Q: What surface of the target does this antibody Fv cover?

A: It covers a patch of strands and neighbouring loops on the RRM domain of Drosophila melanogaster DNA-binding protein modulo. All structures and effects on binding here are computed predictions, not measurements.

Q: Here is the target: RTVVVGLIGPNITKDDLKTFFEKVAPVEAVTISSNRLMPRAFVRLASVDDIPKALKLHSTELFSRFITVRRISQ

Here is the starting Fv, numbered sequentially along each chain: VH: QVQLVQSGAEVKKPGASVKVSCKASGYTSTEYFMNWVRQAPGQGLEWMGHIVFEDGVAYYDEKFQGRVTMTRDTSISTAYMELSRLRSDDTAVYYCARFPAYSNRGFDYWGQGTTVTVSS VL: DIQMTQSPSFLSASVGDRVTITCRASQSVYTNVAWYQQKPEKAPKRLIYKASNLQSGVPSRFSGSGSGTEFTLTISSLQPEDFATYYCQQSDGSVRTFGQGTKLEIK

The two are predicted to dock like this:
């Protein structure tokens, strides 16, 4: 029930991502990778049934960047 | 200068597949979406989907799910769109168009278009 | 999907005329709209981005406005090279949607 979020800006916070994804589904946890050159975030949703809702945020704008959202198995 | 150059025109029979290439030059960043847009004769622009050039993940419009595959090869800066089980109403000009992830400026560069004709 | 509806679909006008093309989104897209010009047998060319920003190299007679659900492209004084088809396009949702186009022809 986790999605991978890419193309995020270097200064984005866990709270920024939680707020953004909670527009479509409850968020259980957010982890941001330590790789500052290509940061990734992992957003765990409360239910696997919320994955399709989270995927609809793919290629939408967050803080002037168009982010990617994909299933973790990708 | 950024330039998108597409492969040449194709003539196909119904039931076949077509694969169109789009080579980018003059640009080294991979933080963009390569989009595919088609235009049937006398018709408007129809978005088919895009591929995230950085990670190779594609997203398709529902209309094309199951028939379209988008891929890329970062070593030659080239994106590909393959459409299978072709029908006569797939006859169109197919464009690649770039959408950079870090600016909301729309499709900044377009390929010249590839005419695909599907006829028996 | 967010639908974009252009009006008019067809417009006949004379050189020197002021024309306005409108685009309505089925839900708010904020200012995430671009406008394109397409001439026969050519790829579309971006004119306006983010509703009102003029692309570099585009003549100042082109302007865009709007936010939310309603957007306009205005050409203040038509020139012979402006006869083309115009498309709006939204980038707010996860897909990219074009309007059906407005063909602008010489009267």
């Amino acid at each position: 029930r986790t999605v991978v979020v890419g193309l995020i800006g270097p200064n984005i916070t866990k709270d920024d991502l939680k707020t953004f994804f909670e527009k479509v589904a409850p968020v259980e946890a957010v982890t941001i990778s330590s790789n500052r050159l290509m940061p990734r975030a992992f957003v765990r949703l409360a239910s696997v049934d919320d994955i399709p809702k989270a995927l609809k945020l793919h290629s939408t704008e967050l803080f002037s960047r168009f982010i990617t959202v994909r299933r973790i198995s990708q | 200068q950024v330039q998108l150059v597409q492969s040449g025109a194709e003539v196909k029979k119904p039931g076949a597949s077509v694969k169109v290439s789009c080579k980018a030059s003059g640009y080294t960043s991979t933080e963009y979406f390569m989009n595919w847009v088609r235009q049937a004769p006398g018709q408007g622009l129809e978005w088919m989907g895009h591929i995230v050039f950085e990670d190779g993940v594609a997203y398709y419009d529902e209309k094309f799910q199951g028939r379209v595959t988008m891929t890329r090869d970062t070593s030659i800066s080239t994106a590909y769109m393959e459409l299978s089980r072709l029908r006569s109403d797939d006859t169109a000009v197919y464009y690649c168009a770039r959408f950079p992830a870090y600016s909301n400026r729309g499709f900044d560069y377009w390929g010249q278009g590839t005419t695909v004709t599907v006829s028996s | 999907d967010i639908q974009m509806t252009q009006s008019p679909s067809f417009l006949s006008a004379s050189v020197g005329d002021r024309v306005t093309i409108t685009c309505r989104a089925s839900q708010s897209v904020y200012t995430n709209v671009a406008w394109y010009q397409q001439k026969p047998e050519k790829a579309p060319k971006r004119l306006i981005y983010k509703a009102s920003n003029l692309q570099s190299g585009v003549p100042s007679r082109f302007s865009g406005s709007g936010s939310g659900t309603e957007f306009t492209l205005t050409i203040s004084s038509l020139q012979p090279e402006d006869f083309a088809t115009y498309y709006c396009q939204q980038s707010d949702g996860s897909v990219r949607t074009f309007g059906q186009g407005t063909k602008l022809e010489i009267k």

Heavy-chain Phe99 rests against target Phe66. What does histidine in place of Phe99 do?

A: The modelled interface deteriorates sharply, and no reliable binding pose emerges. Histidine is smaller and more polar, so it probably makes a poorer partner for that hydrophobic ring.

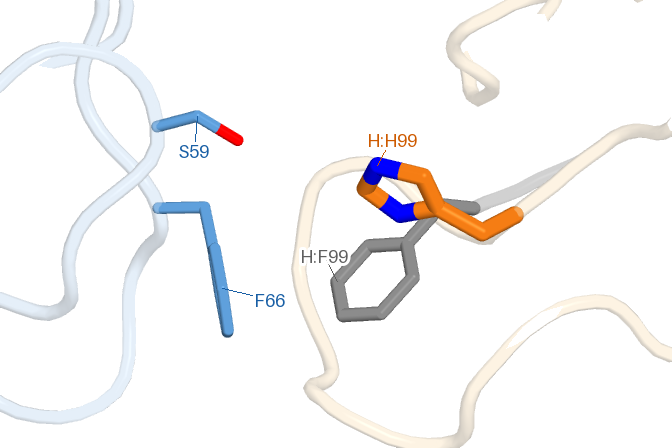
Histidine (orange) in place of heavy-chain Phe99 (gray), with target Ser59 and Phe66 in blue. In every panel, a dashed line is a polar contact in that particular model; the text goes by what most predictions agree on, which may be fewer bonds.

Q: And aspartate in place of heavy-chain Val57, which lies against target Arg70?

A: That is expected to hurt badly, leaving the pose uncertain. Although aspartate can pair with arginine, heavy-chain Asp55 already does so, and another acid nearby may repel it.

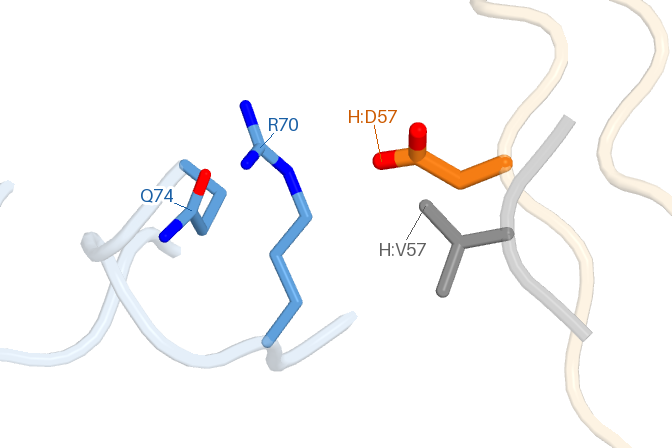
Aspartate in place of heavy-chain Val57, with target Arg70 and Gln74.

Q: Heavy-chain Asp55 forms that salt bridge, while light-chain Asn32 grazes target Glu61. What about threonine in place of each?

A: This candidate is expected to be a much weaker binder and has no dependable pose. Losing the charge pair is a plausible cause, but the replacements cannot be judged separately.

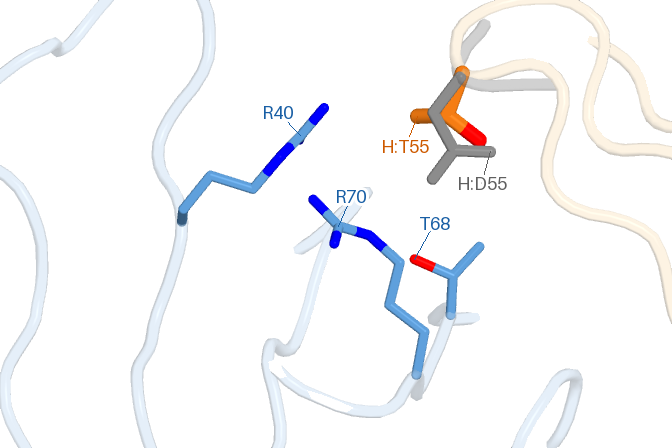
Threonine in place of heavy-chain Asp55, overlaid on the earlier pose, with target Arg40, Thr68 and Arg70.

Q: Light-chain Arg96 hydrogen-bonds to the backbone of target Ser59. How does lysine in place of Arg96 fare?

A: The modelled interface improves, making this the incumbent, the design that subsequent candidates build on. Lysine keeps the backbone bond and adds one to the serine's side chain, perhaps because its compact amine fits better there. Light-chain Ser94 gives up its own bond to that serine and settles against target His58.

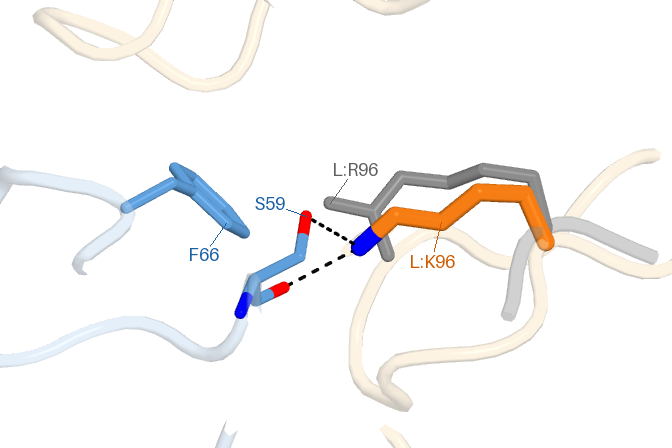
Lysine in place of light-chain Arg96, with target Ser59 and Phe66.

Q: What about leucine in place of heavy-chain Tyr59, which touches target His58 and hydrogen-bonds to the backbone of target Val69?

A: It is expected to hurt. Leucine still meets the histidine but has no hydroxyl for the backbone bond, which likely matters. Among other shifts, heavy-chain Asp55 trades its salt bridge with target Arg70 for contact with target Thr68.

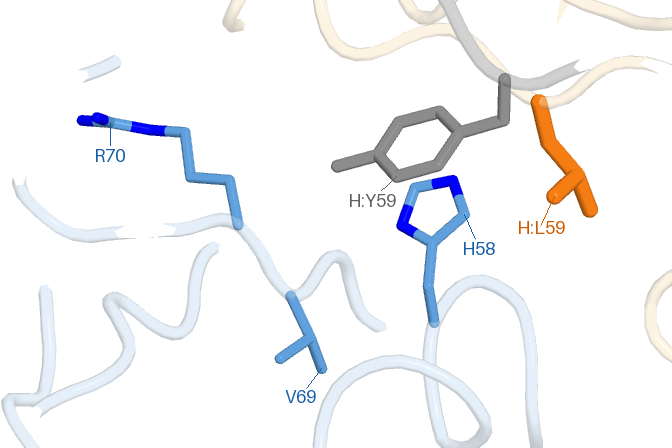
Leucine in place of heavy-chain Tyr59, with target His58, Val69 and Arg70.

Q: Light-chain Ser94 touches target His58, and light-chain Lys96 bonds to target Ser59. What about isoleucine in place of Ser94 with glutamine in place of Lys96?

A: The modelled interface deteriorates severely, with no trustworthy pose. Isoleucine may crowd the site, or neutral glutamine may fail to reproduce lysine's bonds.

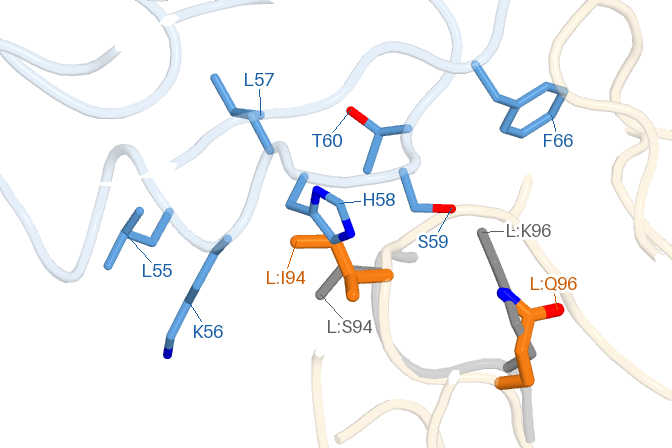
Isoleucine and glutamine in place of light-chain Ser94 and Lys96, overlaid on the earlier pose near target Lys56, His58 and Ser59.

Q: Heavy-chain Phe33 sits against target Ser59, Phe66 and Thr68. What happens with serine in place of Phe33?

A: A far weaker binder is expected, and its placement is unclear. Serine presumably cannot fill the space where the ring spans those residues.

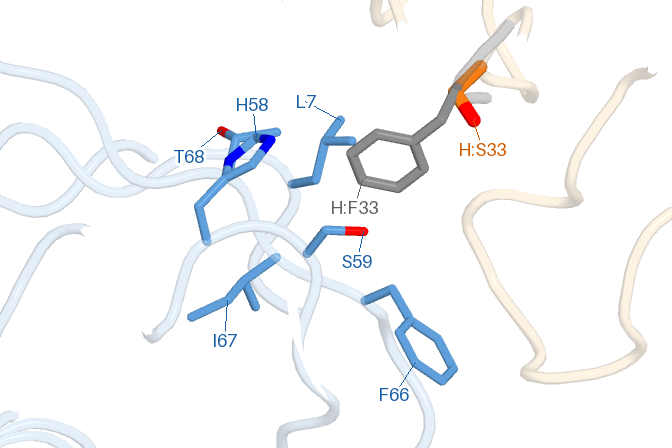
Serine in place of heavy-chain Phe33, overlaid on the earlier pose near target Ser59, Phe66 and Thr68.

Q: Light-chain Ser91 brushes target Ser59 and Phe66, while light-chain Ser94 meets target His58. How about valine in place of Ser91 and asparagine in place of Ser94?

A: Together they are expected to hurt greatly, and no convincing pose results. This loop may have little room for larger side chains, though either replacement could be responsible.

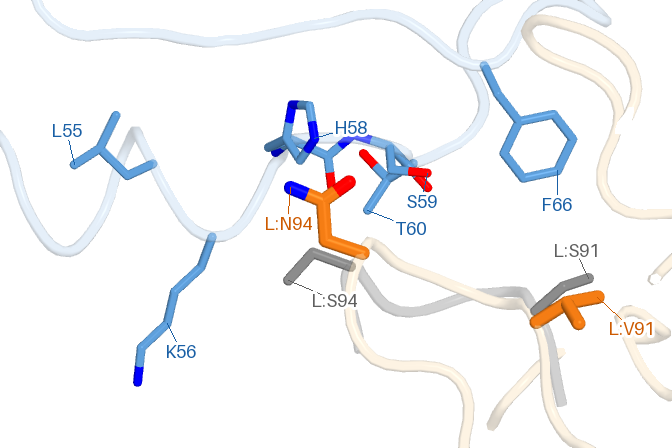
Valine and asparagine in place of light-chain Ser91 and Ser94, overlaid on the earlier pose near target His58, Ser59 and Phe66.

Q: And glycine in place of heavy-chain Ser103, which only skims target Ser64 and Phe66?

A: The modelled interface deteriorates. Glycine makes no lasting contact, and its neighbours rearrange: heavy-chain Asn104 leaves target Phe66, heavy-chain Arg105 reaches that ring and target Glu61, and heavy-chain Tyr102 meets target Arg65. Extra flexibility here may favor a less suitable loop shape despite the added contacts.

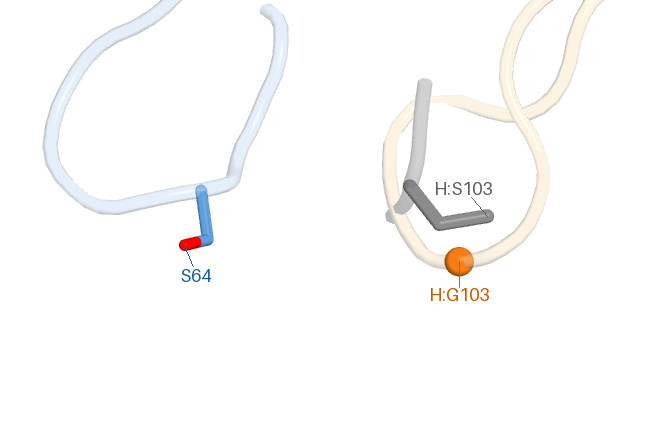
Glycine in place of heavy-chain Ser103, with target Ser64.

Q: In the incumbent, heavy-chain Tyr102 lightly contacts target Ser64 and Arg65. What does serine in place of Tyr102 do?

A: The modelled interface is essentially unchanged, so the incumbent stays. Serine makes the same glancing contacts, suggesting the ring contributes little.

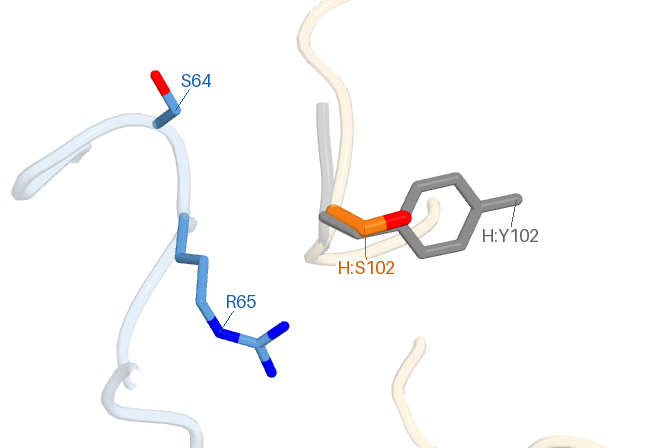
Serine in place of heavy-chain Tyr102, with target Ser64 and Arg65.

Q: What about threonine in place of that Tyr102, plus phenylalanine in place of light-chain Asp92, which grazes target Ser59 and Thr60?

A: This candidate is expected to be a stronger binder and becomes the incumbent. Threonine skims the same residues as tyrosine, phenylalanine just reaches target Thr60, and light-chain Ser94 switches from leaning on target His58 to hydrogen-bonding with its backbone. These contacts do not clearly explain the gain, and neither replacement can be credited alone.

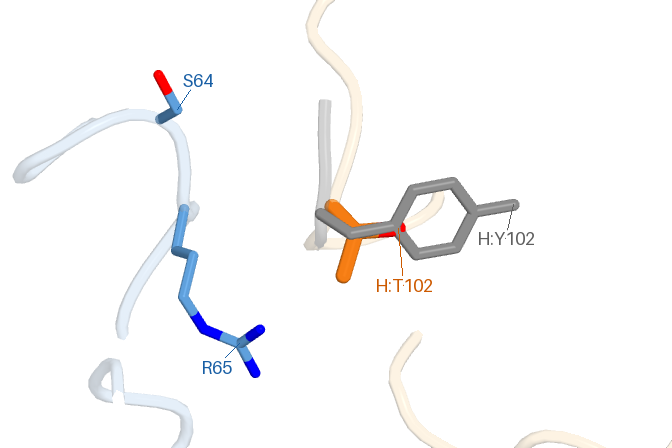
Threonine in place of heavy-chain Tyr102, with target Ser64 and Arg65.

Q: Heavy-chain Ala101 nestles against target Phe66, and their backbones hydrogen-bond. How does valine in place of Ala101 fare?

A: The modelled interface deteriorates greatly. Valine keeps the backbone bond and touches target Leu7, but heavy-chain Glu31 loses that leucine, and heavy-chain Asp55 and Tyr59 lose bonds to target Arg70 and His58, respectively. The branched side chain may nudge the antibody out of position.

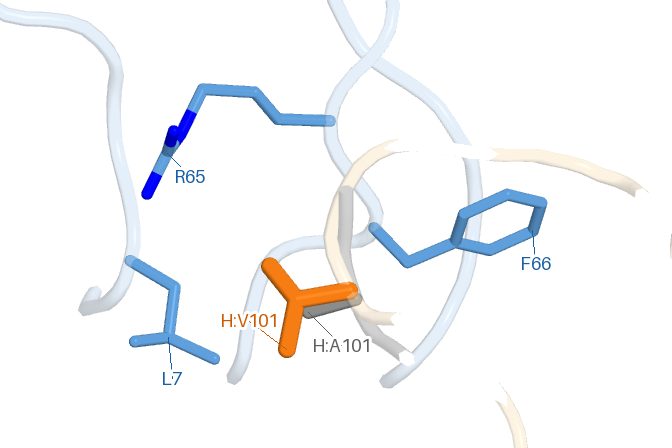
Valine in place of heavy-chain Ala101, with target Leu7, Arg65 and Phe66.

Q: The incumbent's heavy-chain Tyr59 rests on target His58, hydrogen-bonding to it and to the backbone of target Val69. What about asparagine in place of Tyr59?

A: A much weaker binder is expected. Asparagine still touches the histidine but makes neither bond. Considered alongside leucine, this suggests the position needs both reach and a polar tip.

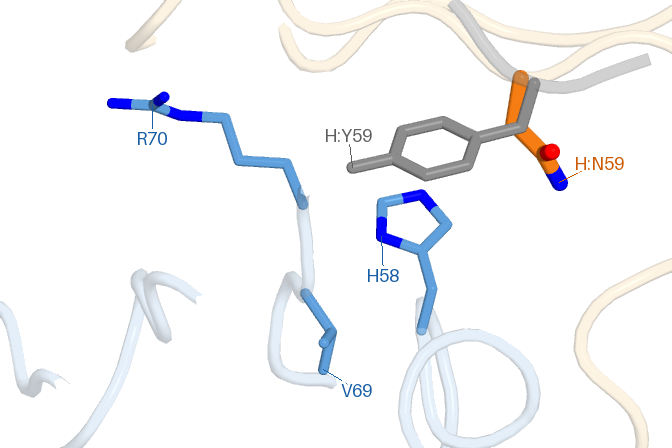
Asparagine in place of heavy-chain Tyr59, with target His58, Val69 and Arg70.

Q: And glycine in place of heavy-chain Asn104, which lies against target Phe66?

A: It is expected to make little difference and is not carried forward. Glycine hardly reaches the ring, so that contact appears dispensable.

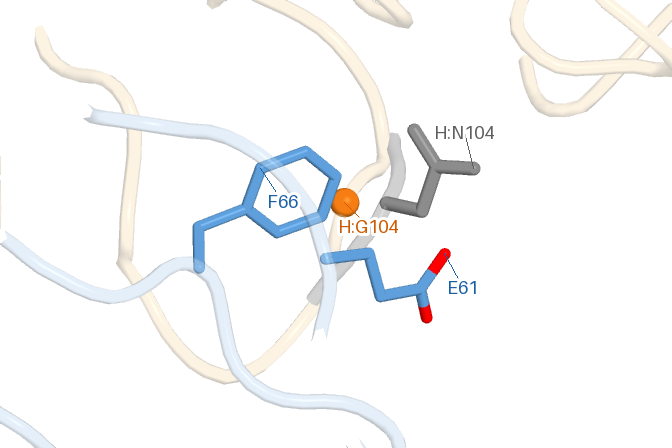
Glycine in place of heavy-chain Asn104, with target Glu61 and Phe66.

Q: Heavy-chain Arg105 has no consistent target contact. What does glycine in place of Arg105 do?

A: It is expected to help, and this candidate becomes the incumbent. Glycine also stays clear of the target, but heavy-chain Phe33 and Ala101 gain contact with target Leu7, and Phe33 also reaches target His58. Heavy-chain Val57 and Asn104 slip off target Arg70 and Phe66, respectively. The benefit is probably indirect, with the loop settling differently without the bulky arginine.

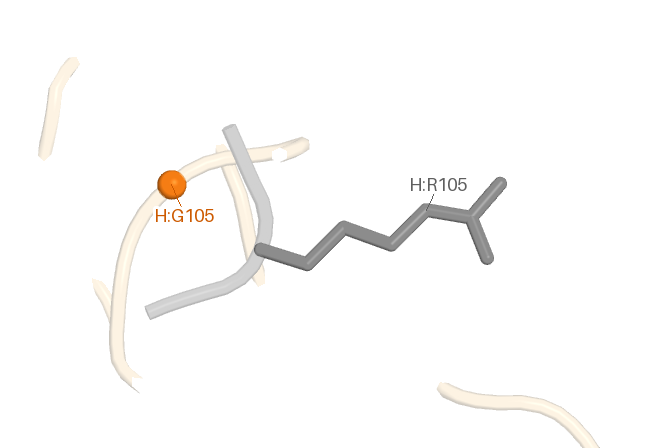
Glycine in place of heavy-chain Arg105, with no target residue close enough to draw.

Q: Heavy-chain Phe33 now touches target Leu7, His58, Ser59, Phe66 and Thr68. Heavy-chain Glu54 meets target Leu7 and Met38 and forms a salt bridge with target Arg40. What about arginine in place of each?

A: The modelled interface deteriorates drastically, leaving no credible pose. Losing the central ring and putting a positive charge opposite target Arg40 could both contribute.

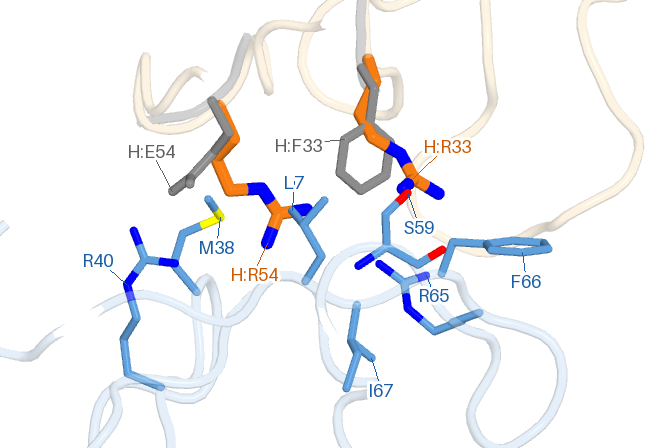
Arginine in place of heavy-chain Phe33 and Glu54, overlaid on the earlier pose near target Leu7, Met38, Arg40 and Phe66.

Q: Which candidate ranks highest overall?

A: It carries lysine and phenylalanine in place of light-chain Arg96 and Asp92, and threonine and glycine in place of heavy-chain Tyr102 and Arg105. It is expected to be a far stronger binder than the starting Fv, and its interface is confidently predicted.

Its sequence is: VH: QVQLVQSGAEVKKPGASVKVSCKASGYTSTEYFMNWVRQAPGQGLEWMGHIVFEDGVAYYDEKFQGRVTMTRDTSISTAYMELSRLRSDDTAVYYCARFPATSNGGFDYWGQGTTVTVSS VL: DIQMTQSPSFLSASVGDRVTITCRASQSVYTNVAWYQQKPEKAPKRLIYKASNLQSGVPSRFSGSGSGTEFTLTISSLQPEDFATYYCQQSFGSVKTFGQGTKLEIK

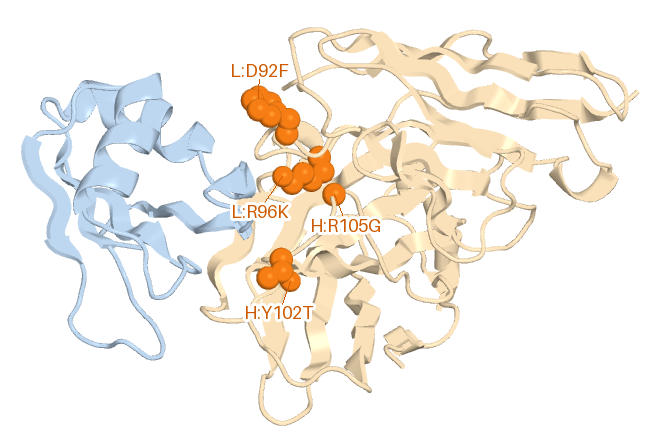
The whole final complex, with the target pale blue, the binder pale orange and the replaced side chains as orange spheres.

Q: What does this target want from a binder?

A: The predictions favor aromatic rings at heavy-chain 33 and 99 around target Phe66, a small alanine at heavy-chain 101 where the backbones pair, and tyrosine at heavy-chain 59 reaching the backbone of target Val69. Complementary charges surround this core: heavy-chain Glu31, Glu54 and Asp55 face target Arg65, Arg40 and Arg70, and light-chain Lys50 faces target Glu61. Lysine is preferred over arginine at light-chain 96, beside target Ser59, and glycine over arginine at heavy-chain 105.

They disfavor polar replacements for the core rings, extra bulk at heavy-chain 101, aspartate at heavy-chain 57 and glycine at heavy-chain 103. Enlarging light-chain Ser91 or Ser94 also looks risky, though that evidence comes only from paired replacements.